User: The target is a RidA family protein with this sequence: MQRRHAVRWTTHALLALMVTAPPLRAQERPFVYVSNLTGTTAGGRALTTIGDQTAEALDRLGAALRQRGLEYRHVVTVNVFLKDARHFPDMNTVYRRYFQTDLPTRATAEVDLPDPDALIQVSAVAARGAKQVITPPNLAAPALPYSWGIKVGNTLFISGATSRSPDNYEPVLGDVPAQTRRVLGNVGLVLKAAGMDHKDLTSCHVYLDDPRRFAAMNQAYAEFVPAEDPPARATVRAGLMNAAFDVEIQCVAEASPNRKVVIGEGQQRSRAPLSPAISTGDRLYLSGMLSAGPDVAAQTKSTLDNLLGTLKAASMDFTNVVDTWVYVTDIRQWEAIKKVLDETLPAGRPEPTVIGTPLMGSNFLVEIQMVAER

The starting minibinder is: KFPFPPAEGVEDLEAYERLKNEFKELYDEYESRGLPGLSEEDYDDFDELMDEINEVYFELKALNPNTPKLHFQY

Backbone model:
């Protein structure tokens, strides 16, 4: 791609085309986000097994990628959401048919889903640039169908890490602090293999099996992330694929000289080890946002207003949002949230990832997390 | 600290200042405690604190629409 050529060319050539042309960044964005894929029907038939639904969801992923000029080989991250973790082995059997080489990173969580017939829901990120599979020399290769890391340019996607031995991939028992240290130690091995470290983390999803362990998780987590500019984060409850695991952390890193913390006007830093948002220049990683309100619609409206404040502090707005995750405590309330999203967000926006699960704090009904690009 | 705006245009200033002081005490407690710990009692105490914070916040917002947004991140 000749992006530098185009910029230099327009700076010196006095070409009005730069002023009048559509925004090139939208056509040249490095990552394509595909969200909320299910496979509950095909050809007018209900699909009722995890195997059939996995195949249909991944077929729909392929169709969505091809519509954007991409293929399965371009996928850098897959997020798999299962209604029931016991489906994990049968899901993997089908999943392996779609991803066999240069495997994307992956995270899998047991959560509730908006479609009551869905056993699986898939979201994915694909890259237009060349993928580099990261194979840390001192971290045992996964026995499951994913790579530990995928690097595209200066961006590293990391699989959801669990408490597994770096020596042999077997579960390592321990309390939540011990597991959190193991998880972030393994993340550190992936980062190091990519020429990075924990300072380069931009965003993490934390899944806790027991929300009561949040404070204990935070204490250990804070040992690894930079105190001044910790990555953006969202922490929610989720079931994990092995009963031994209490925590799973899925992170993205980006090496950037333009890294900074972004705080919206009138917003407060959390006491938790997270930044309100991390900017890398062209991309903004926003932490999950929760707001006060008497009901889910009021909380959603306030949350979107707060997220807009953060976007504005980075000279962006909702038209820059490329990925949205909506966490709902009671999935039956998703339609009320969707109504507020439809009224507030621009038409033609990307479909959000939507999952049902308890949040950190029993008074919160909805949490929303975003990624934005210029 | 929670940023309080100037009290410009607030009709019931005395009620506003009382509620502002109450909110400040509750929010400072929340900031000092953080999220609930390991016990069911800690969760119950946290929920009660958040209920009080929310109640006082909406009364403040009703008296002064310029009251800053209340948000959380975890």
């Amino acid at each position: 791609m000749q992006r530098r050529h185009a910029v230099r060319w327009t700076t010196h050539a006095l070409l009005a085309l730069m002023v009048t042309a559509p925004p090139l960044r939208a056509q040249e964005r490095p990552f394509v986000y595909v969200s909320n894929l299910t496979g509950t029907t095909a050809g007018g038939r209900a699909l009722t097994t995890i195997g059939d639904q996995t195949a249909e969801a991944l077929d729909r992923l392929g169709a969505a990628l091809r519509q954007r000029g991409l293929e399965y080989r371009h996928v850098v991250t897959v997020n798999v959401f299962l209604k029931d973790a016991r489906h994990f082995p049968d899901m993997n059997t089908v999943y392996r048919r779609y991803f066999q080489t240069d495997l994307p990173t992956r995270a899998t969580a047991e959560v509730d889903l908006p479609d009551p017939d869905a056993l699986i829901q898939v979201s994915a990120v694909a890259a237009r640039g060349a993928k580099q599979v990261i194979t840390p020399p001192n971290l045992a290769a996964p026995a499951l169908p994913y790579s530990w890391g995928i690097k595209v340019g200066n961006t590293l996607f990391i699989s959801g890490a669990t408490s597994r031995s770096p020596d042999n991939y077997e579960p390592v028992l321990g309390d939540v602090p011990a597991q959190t240290r193991r998880v972030l130690g393994n993340v550190g091995l992936v980062l190091k293999a990519a020429g990075m470290d924990h300072k380069d983390l931009t965003s993490c999803h934390v899944y806790l099996d027991d929300p009561r362990r949040f404070a204990a998780m935070n204490q250990a987590y804070a040992e690894f992330v930079p105190a001044e500019d910790p990555p953006a984060r969202a922490t929610v409850r989720a079931g994990l694929m092995n009963a031994a695991f209490d925590v799973e952390i899925q992170c993205v890193a980006e090496a950037s000289p333009n890294r900074k913390v972004v705080i919206g006007e009138g917003q407060q830093r959390s006491r938790a080890p997270l930044s309100p948002a991390i900017s890398t220049g062209d991309r903004l990683y926003l932490s999950g946002m929760l707001s006060a309100g008497p009901d889910v619609a009021a909380q959603t409206k306030s949350t979107l207003d707060n997220l807009l404040g953060t976007l504005k502090a980075a000279s962006m707005d909702f038209t820059n949002v490329v990925d949205t995750w909506v966490y709902v405590t009671d999935i039956r309330q998703w339609e009320a949230i969707k109504k507020v999203l439809d009224e507030t967000l621009p038409a033609g926006r990307p479909e959000p990832t939507v999952i049902g699960t308890p949040l950190m704090g029993s008074n919160f009904l909805v949490e929303i997390q975003m990624v934005a690009e210029r | 600290k929670f940023p309080f705006p100037p009290a410009e245009g607030v009709e019931d200033l005395e009620a506003y200042e009382r509620l502002k002081n109450e909110f400040k005490e509750l929010y400072d407690e929340y900031e000092s405690r953080g999220l609930p710990g390991l016990s069911e009692e800690d969760y119950d105490d946290f929920d009660e604190l958040m209920d009080e914070i929310n109640e006082v916040y909406f009364e403040l917002k009703a008296l002064n629409p310029n009251t800053p947004k209340l948000h959380f991140q975890y």

All structures and binding outcomes here come from computational prediction, and none has been measured in an experiment.

What happens when the binder's Glu31 and Leu70 both change to Ala?

Expert: Glu31 hydrogen-bonds through its backbone to target Arg271, while Leu70 rests against target Ala292 and pairs backbones with it. The mutant underperforms the starting design by a wide margin in silico and has no reliable placement. Alanine can still make backbone bonds, so lost side-chain support is a plausible cause, though the two changes cannot be separated. The start remains the template, the design on which changes are made.

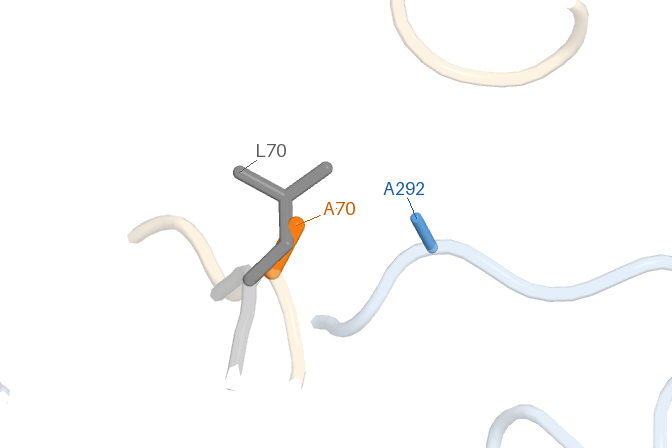
Leu70 to Ala beside target Ala292, with the old side chain gray, the new one orange and target residues blue. Only one of the repeated predictions is pictured each time, with dashes for its possible hydrogen bonds; a bond that most other predictions lack is treated as absent in the text.

User: What about Lys69 to Glu?

Expert: Lys69, in the binder's C-terminal tail, forms a salt bridge with target Asp305. Reversing its charge leaves the prediction about level, and the template stays. Glu69 hydrogen-bonds to target Ser302, perhaps making up for the lost bridge, while binder Glu40 moves near the like-charged target Asp210.

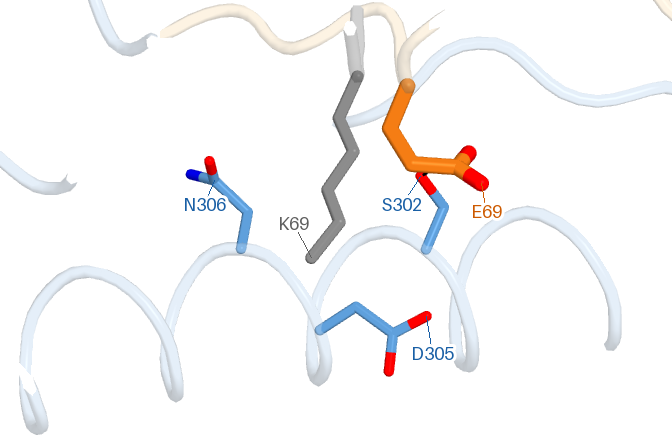
Lys69 to Glu, with target Ser302, Asp305 and Asn306.

User: And His71 to Lys?

Expert: His71 lies in the tail against target Gln267, Met289 and Asn306. In silico, this mutant underperforms badly. Its position on the target is uncertain, but a flexible, charged chain may be a poor substitute for a compact ring that can both pack and hydrogen-bond.

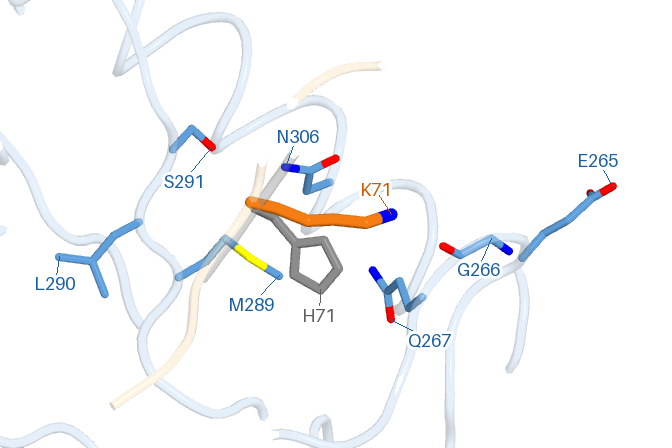
His71 to Lys, with target residues including Gln267, Met289 and Asn306.

User: How does Pro36 to Tyr fare together with Leu70 to Thr?

Expert: Pro36, in a binder loop, only grazes target Ala215, and Leu70 sits on target Ala292. The pair underperforms the template in silico, with no dependable binding arrangement. Losing proline's rigidity could loosen the loop, or the shorter, more polar threonine could cover Ala292 less well.

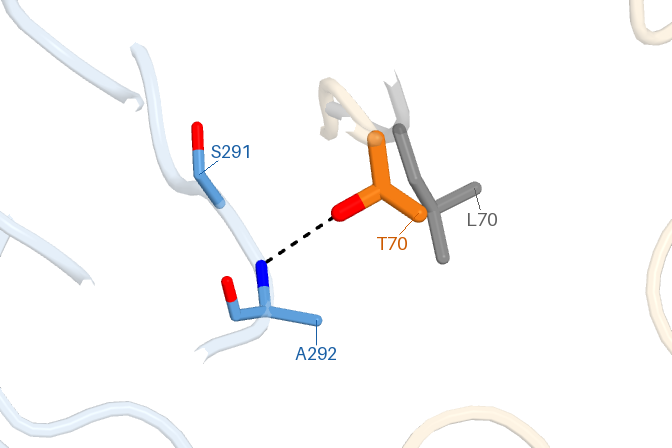
Leu70 to Thr, beside target Ser291 and Ala292.

User: What does Phe72 to Ser do?

Expert: Phe72 pairs its backbone with target Leu290 and lays its ring against target Phe364. The mutant heavily underperforms in silico and cannot be placed with confidence. A small hydroxyl side chain probably cannot replace the aromatic packing that helps seat the tail.

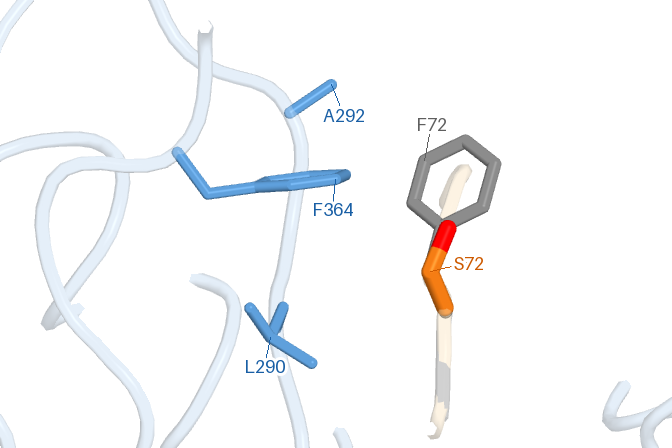
Phe72 to Ser, with target Leu290, Ala292 and Phe364.

User: And Asp51 to Gly?

Expert: Asp51, on the binder's second helix, hydrogen-bonds to target Asn363. The computed result is essentially unchanged, and the template keeps Asp51. Gly51 hardly reaches Asn363, and binder Phe58 loses contact with target Gly293, suggesting that neither interaction contributes much here.

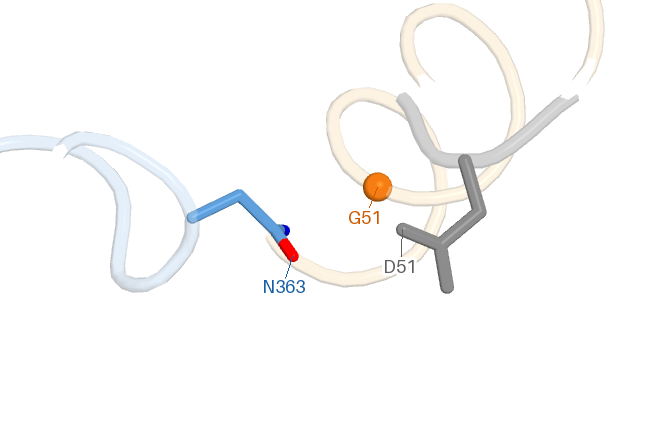
Asp51 to Gly, next to target Asn363.

User: What about Gln73 to Ile?

Expert: Gln73 nestles against target Leu274, Pro276 and Met289, with its backbone bonded to target Ser270. Isoleucine underperforms in silico, leaving no trustworthy view of its contacts. Although those packing partners are nonpolar, the site may suit glutamine's slender shape or polar tip better than a branched hydrocarbon.

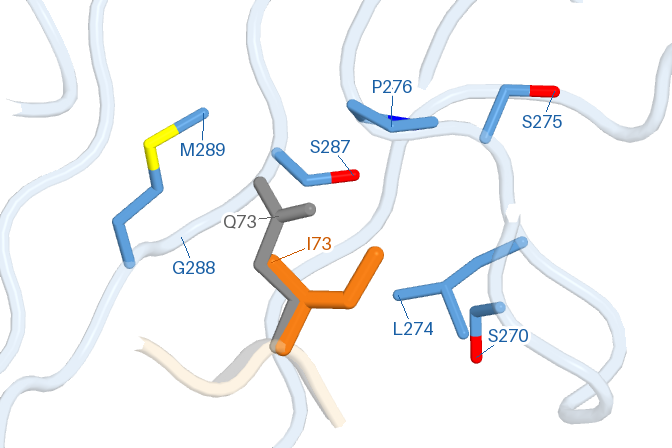
Gln73 to Ile, with target residues including Ser270, Leu274, Pro276 and Met289.

User: What comes of Met50 to Leu with Phe58 to Val?

Expert: Both sit on the second helix, where Met50 brushes target Asn363 and Phe364, and Phe58 covers target Ala292, Gly293 and Pro294. This mutant greatly outperforms the template in silico and takes its place.

Leu50 still makes only light contact, and Val58 keeps Gly293 and Pro294. Elsewhere, binder Pro36 settles on target Ala215, binder Tyr43 meets target Phe214, and binder Asn54 hydrogen-bonds to the backbone of Gly293. Reshaping this helix face may let the whole binder sit more snugly, but neither change can be credited alone.

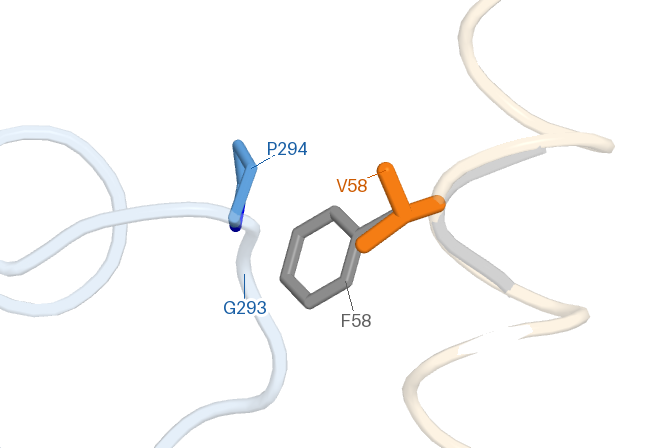
Phe58 to Val near target Gly293 and Pro294, with the old binder laid onto the new pose.

User: How about Glu40 to Asp?

Expert: Glu40, on the second helix, forms a salt bridge with target Arg212 and lies near the negative target Asp210. The mutant roughly ties in silico and is not carried forward. Asp40 still touches Arg212 but bridges to target Arg213, and binder Tyr74 loses contact with target Leu290. One arginine partner seems about as useful as the other.

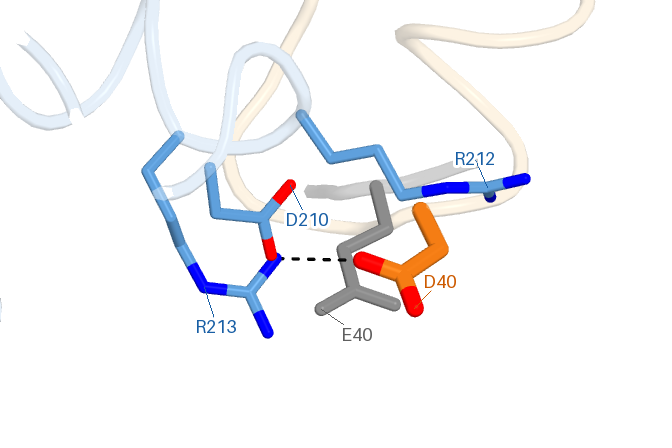
Glu40 to Asp, with target Asp210, Arg212 and Arg213.

User: And Asn54 to Tyr with Gln73 to Leu?

Expert: Asn54 touches target Ala292 and Asn363 and bonds to the backbone of target Gly293. Gln73 lies against target Leu274, Pro276 and Met289. Together the changes underperform severely in silico, and no convincing complex emerges. Tyrosine may crowd the target loop, and leucine may share isoleucine's drawbacks at position 73, but their separate costs are unknown.

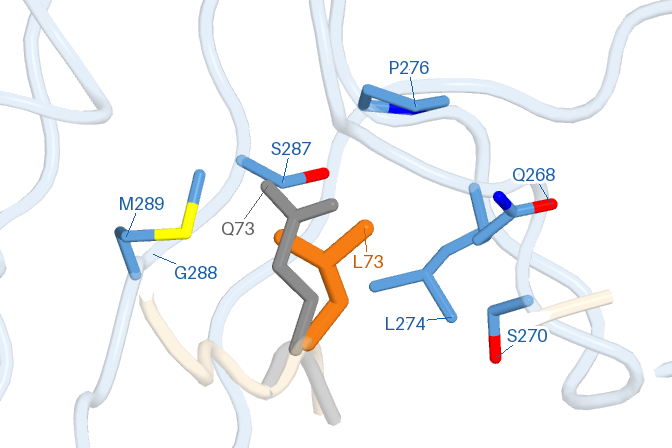
Gln73 to Leu, with target residues including Leu274, Pro276 and Met289.

User: What does Lys69 to Glu do on the current template?

Expert: Here Lys69 touches target Ser302 and forms its salt bridge with target Asp305. The mutant outperforms in silico, so Glu69 joins Leu50 and Val58 in the template. It hydrogen-bonds to Ser302, just as it does in the starting background where the change is neutral, so its own contacts do not explain the difference. Its value apparently depends on the rest of the binder.

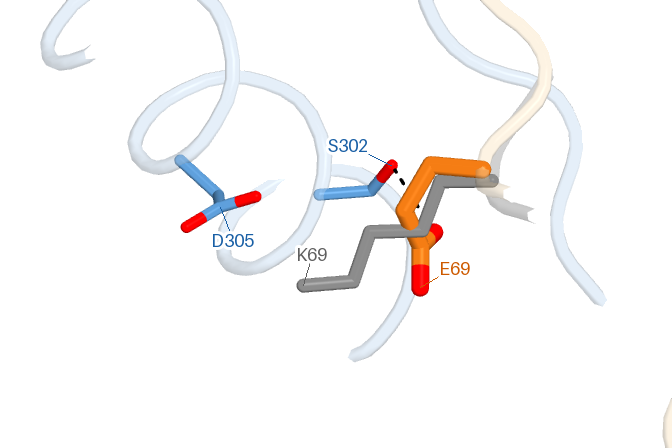
Lys69 to Glu, beside target Ser302 and Asp305.

User: What about Phe46 to Trp?

Expert: Phe46, on the second helix, has no consistent contact with the target. Tryptophan outperforms it in silico and is kept in the template. Trp46 reaches target Met360, although binder Leu38 loses contact with target Gln219. The larger ring probably spans a gap to bury some of the methionine's nonpolar surface.

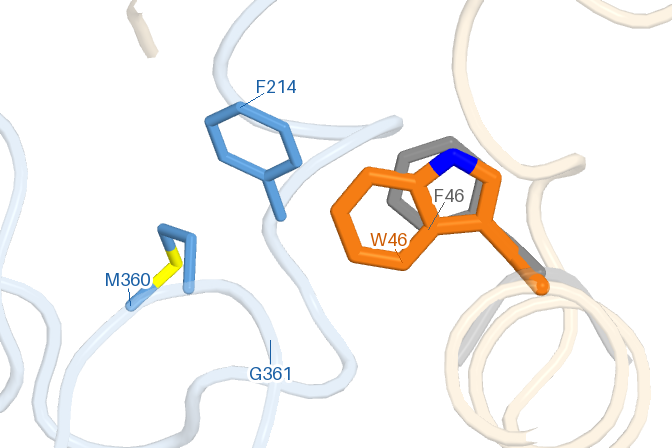
Phe46 to Trp, with target Phe214, Met360 and Gly361.

User: And Tyr74 to Phe?

Expert: Tyr74 ends the tail, with its ring among target Phe214, Leu290, Met360 and Phe364 and its backbone bonded to target Arg233 and Thr235. The prediction is on a par with the template, which keeps tyrosine. Phe74 preserves all these contacts, and binder Trp46 also meets Phe214, so the hydroxyl appears dispensable.

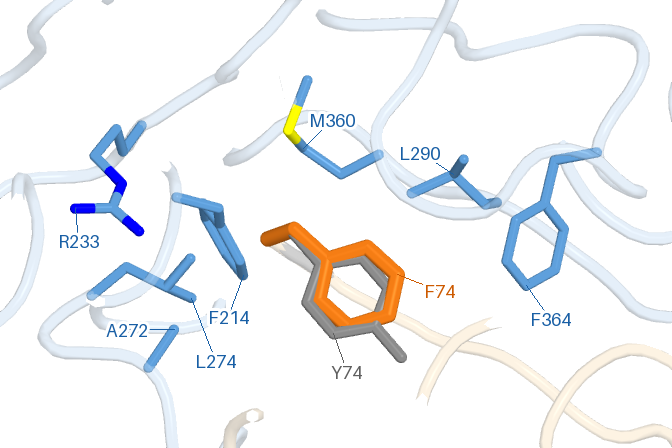
Tyr74 to Phe, with target residues including Phe214, Leu290, Met360 and Phe364.

User: How does Asp47 to Leu fare?

Expert: Asp47, on the second helix, lies against target Gly361 and Ser362 and hydrogen-bonds to both the backbone and side chain of that serine. In silico, the mutant underperforms by a large margin.

Leu47 touches the same residues, but its side chain cannot hydrogen-bond. Binder Leu35 and Tyr43 lose target Phe214, and binder Glu40 loses its bridge to target Arg212, while binder Asp51 gains bonds to target Ser362 and Asn363. The carboxylate at 47 likely holds the helix in register.

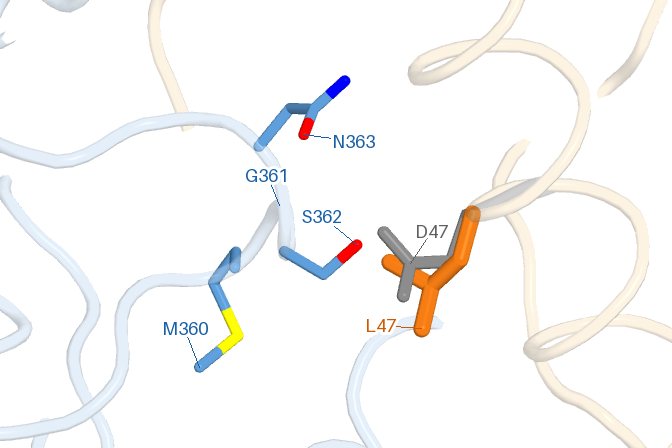
Asp47 to Leu, with target Met360, Gly361, Ser362 and Asn363.

User: What about Asp45 to Glu with Asp47 to Glu?

Expert: Asp45, on the same helix, makes no lasting target contact, while Asp47 bonds to target Ser362. This mutant about matches the template in silico and is not adopted. Glu45 stays out of contact, Glu47 retains the bond to the serine's backbone, and binder Asp51 bonds to target Ser362 and Asn363. Set beside the leucine result, this suggests that a hydrogen-bond acceptor at 47 matters more than its exact reach.

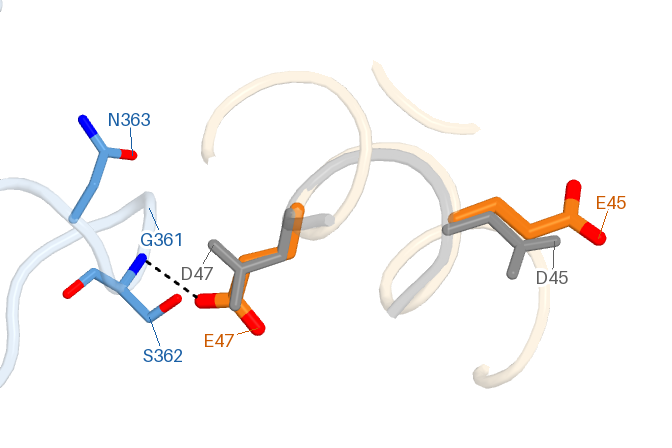
Asp47 to Glu and Asp45 to Glu, with target Gly361, Ser362 and Asn363.

User: And Glu69 to Lys with Tyr74 to Ser?

Expert: Glu69 bonds to target Ser302, and Tyr74 sits among target Phe214, Leu290, Met360 and Phe364. The mutant strongly underperforms in silico, so the template stands.

Lys69 touches target Ser302 and Asp305. Ser74 keeps the backbone bonds and adds hydrogen bonds to target Thr235 and Glu367, but retains only Met360 from the hydrophobic cluster. Among other shifts, binder His71 loses its packing with target Met289 and its bond to target Asn306. Restoring lysine undoes an earlier gain, and removing the ring probably adds to the cost.

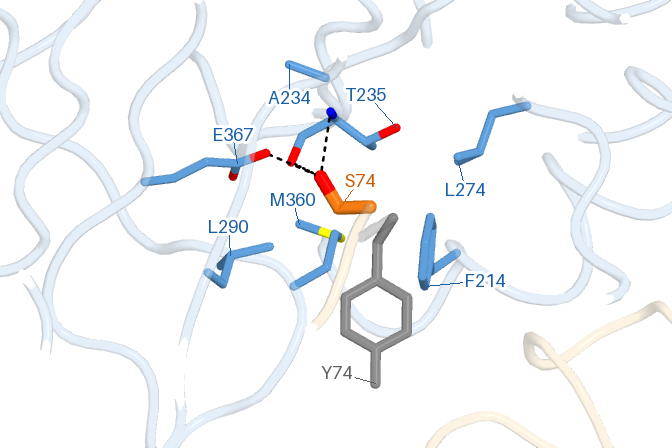
Tyr74 to Ser, with target residues including Phe214, Thr235, Met360 and Glu367.

User: Which design comes out best overall?

Expert: It is the template carrying Phe46 to Trp, Met50 to Leu, Phe58 to Val and Lys69 to Glu. It far outperforms the start in silico, and its interface is predicted with confidence.

Its sequence is: KFPFPPAEGVEDLEAYERLKNEFKELYDEYESRGLPGLSEEDYDDWDELLDEINEVYVELKALNPNTPELHFQY

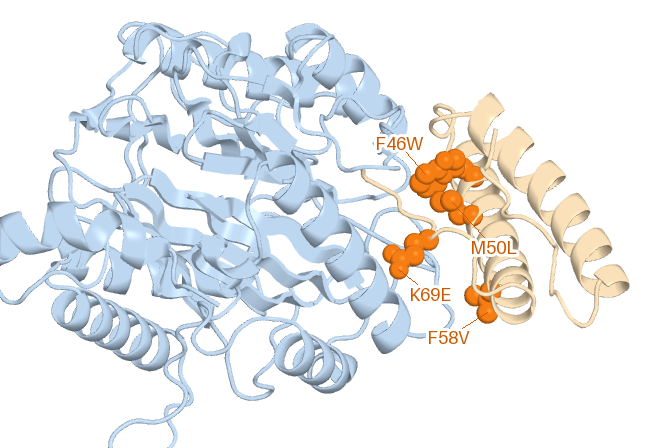
The whole final complex, with the target pale blue, the binder pale orange and side chains that differ from the start as orange spheres.

User: What does this target want from a binder?

Expert: The predictions favor a tail that pairs its backbone with target Leu290 and Ala292, supported by leucine at binder position 70, histidine at 71, an aromatic ring at 72 and glutamine at 73. At 74, either tyrosine or phenylalanine suits the target's hydrophobic cluster. Glutamate at 69 helps once Leu50 and Val58 are present.

On the binder's second helix, they favor tryptophan at 46 to reach target Met360, an acidic side chain at 47 to bond with target Ser362, and Leu50 together with Val58, with Asn54 bonding to target Gly293. Binder positions 40, 45 and 51 tolerate the changes tried.

They argue against serine in place of the tail's aromatic rings at 72 and 74, lysine at 71, branched hydrophobic residues at 73 and a nonpolar residue at 47. Shrinking Leu70 or enlarging Asn54 also looks risky, though that evidence comes only from paired changes.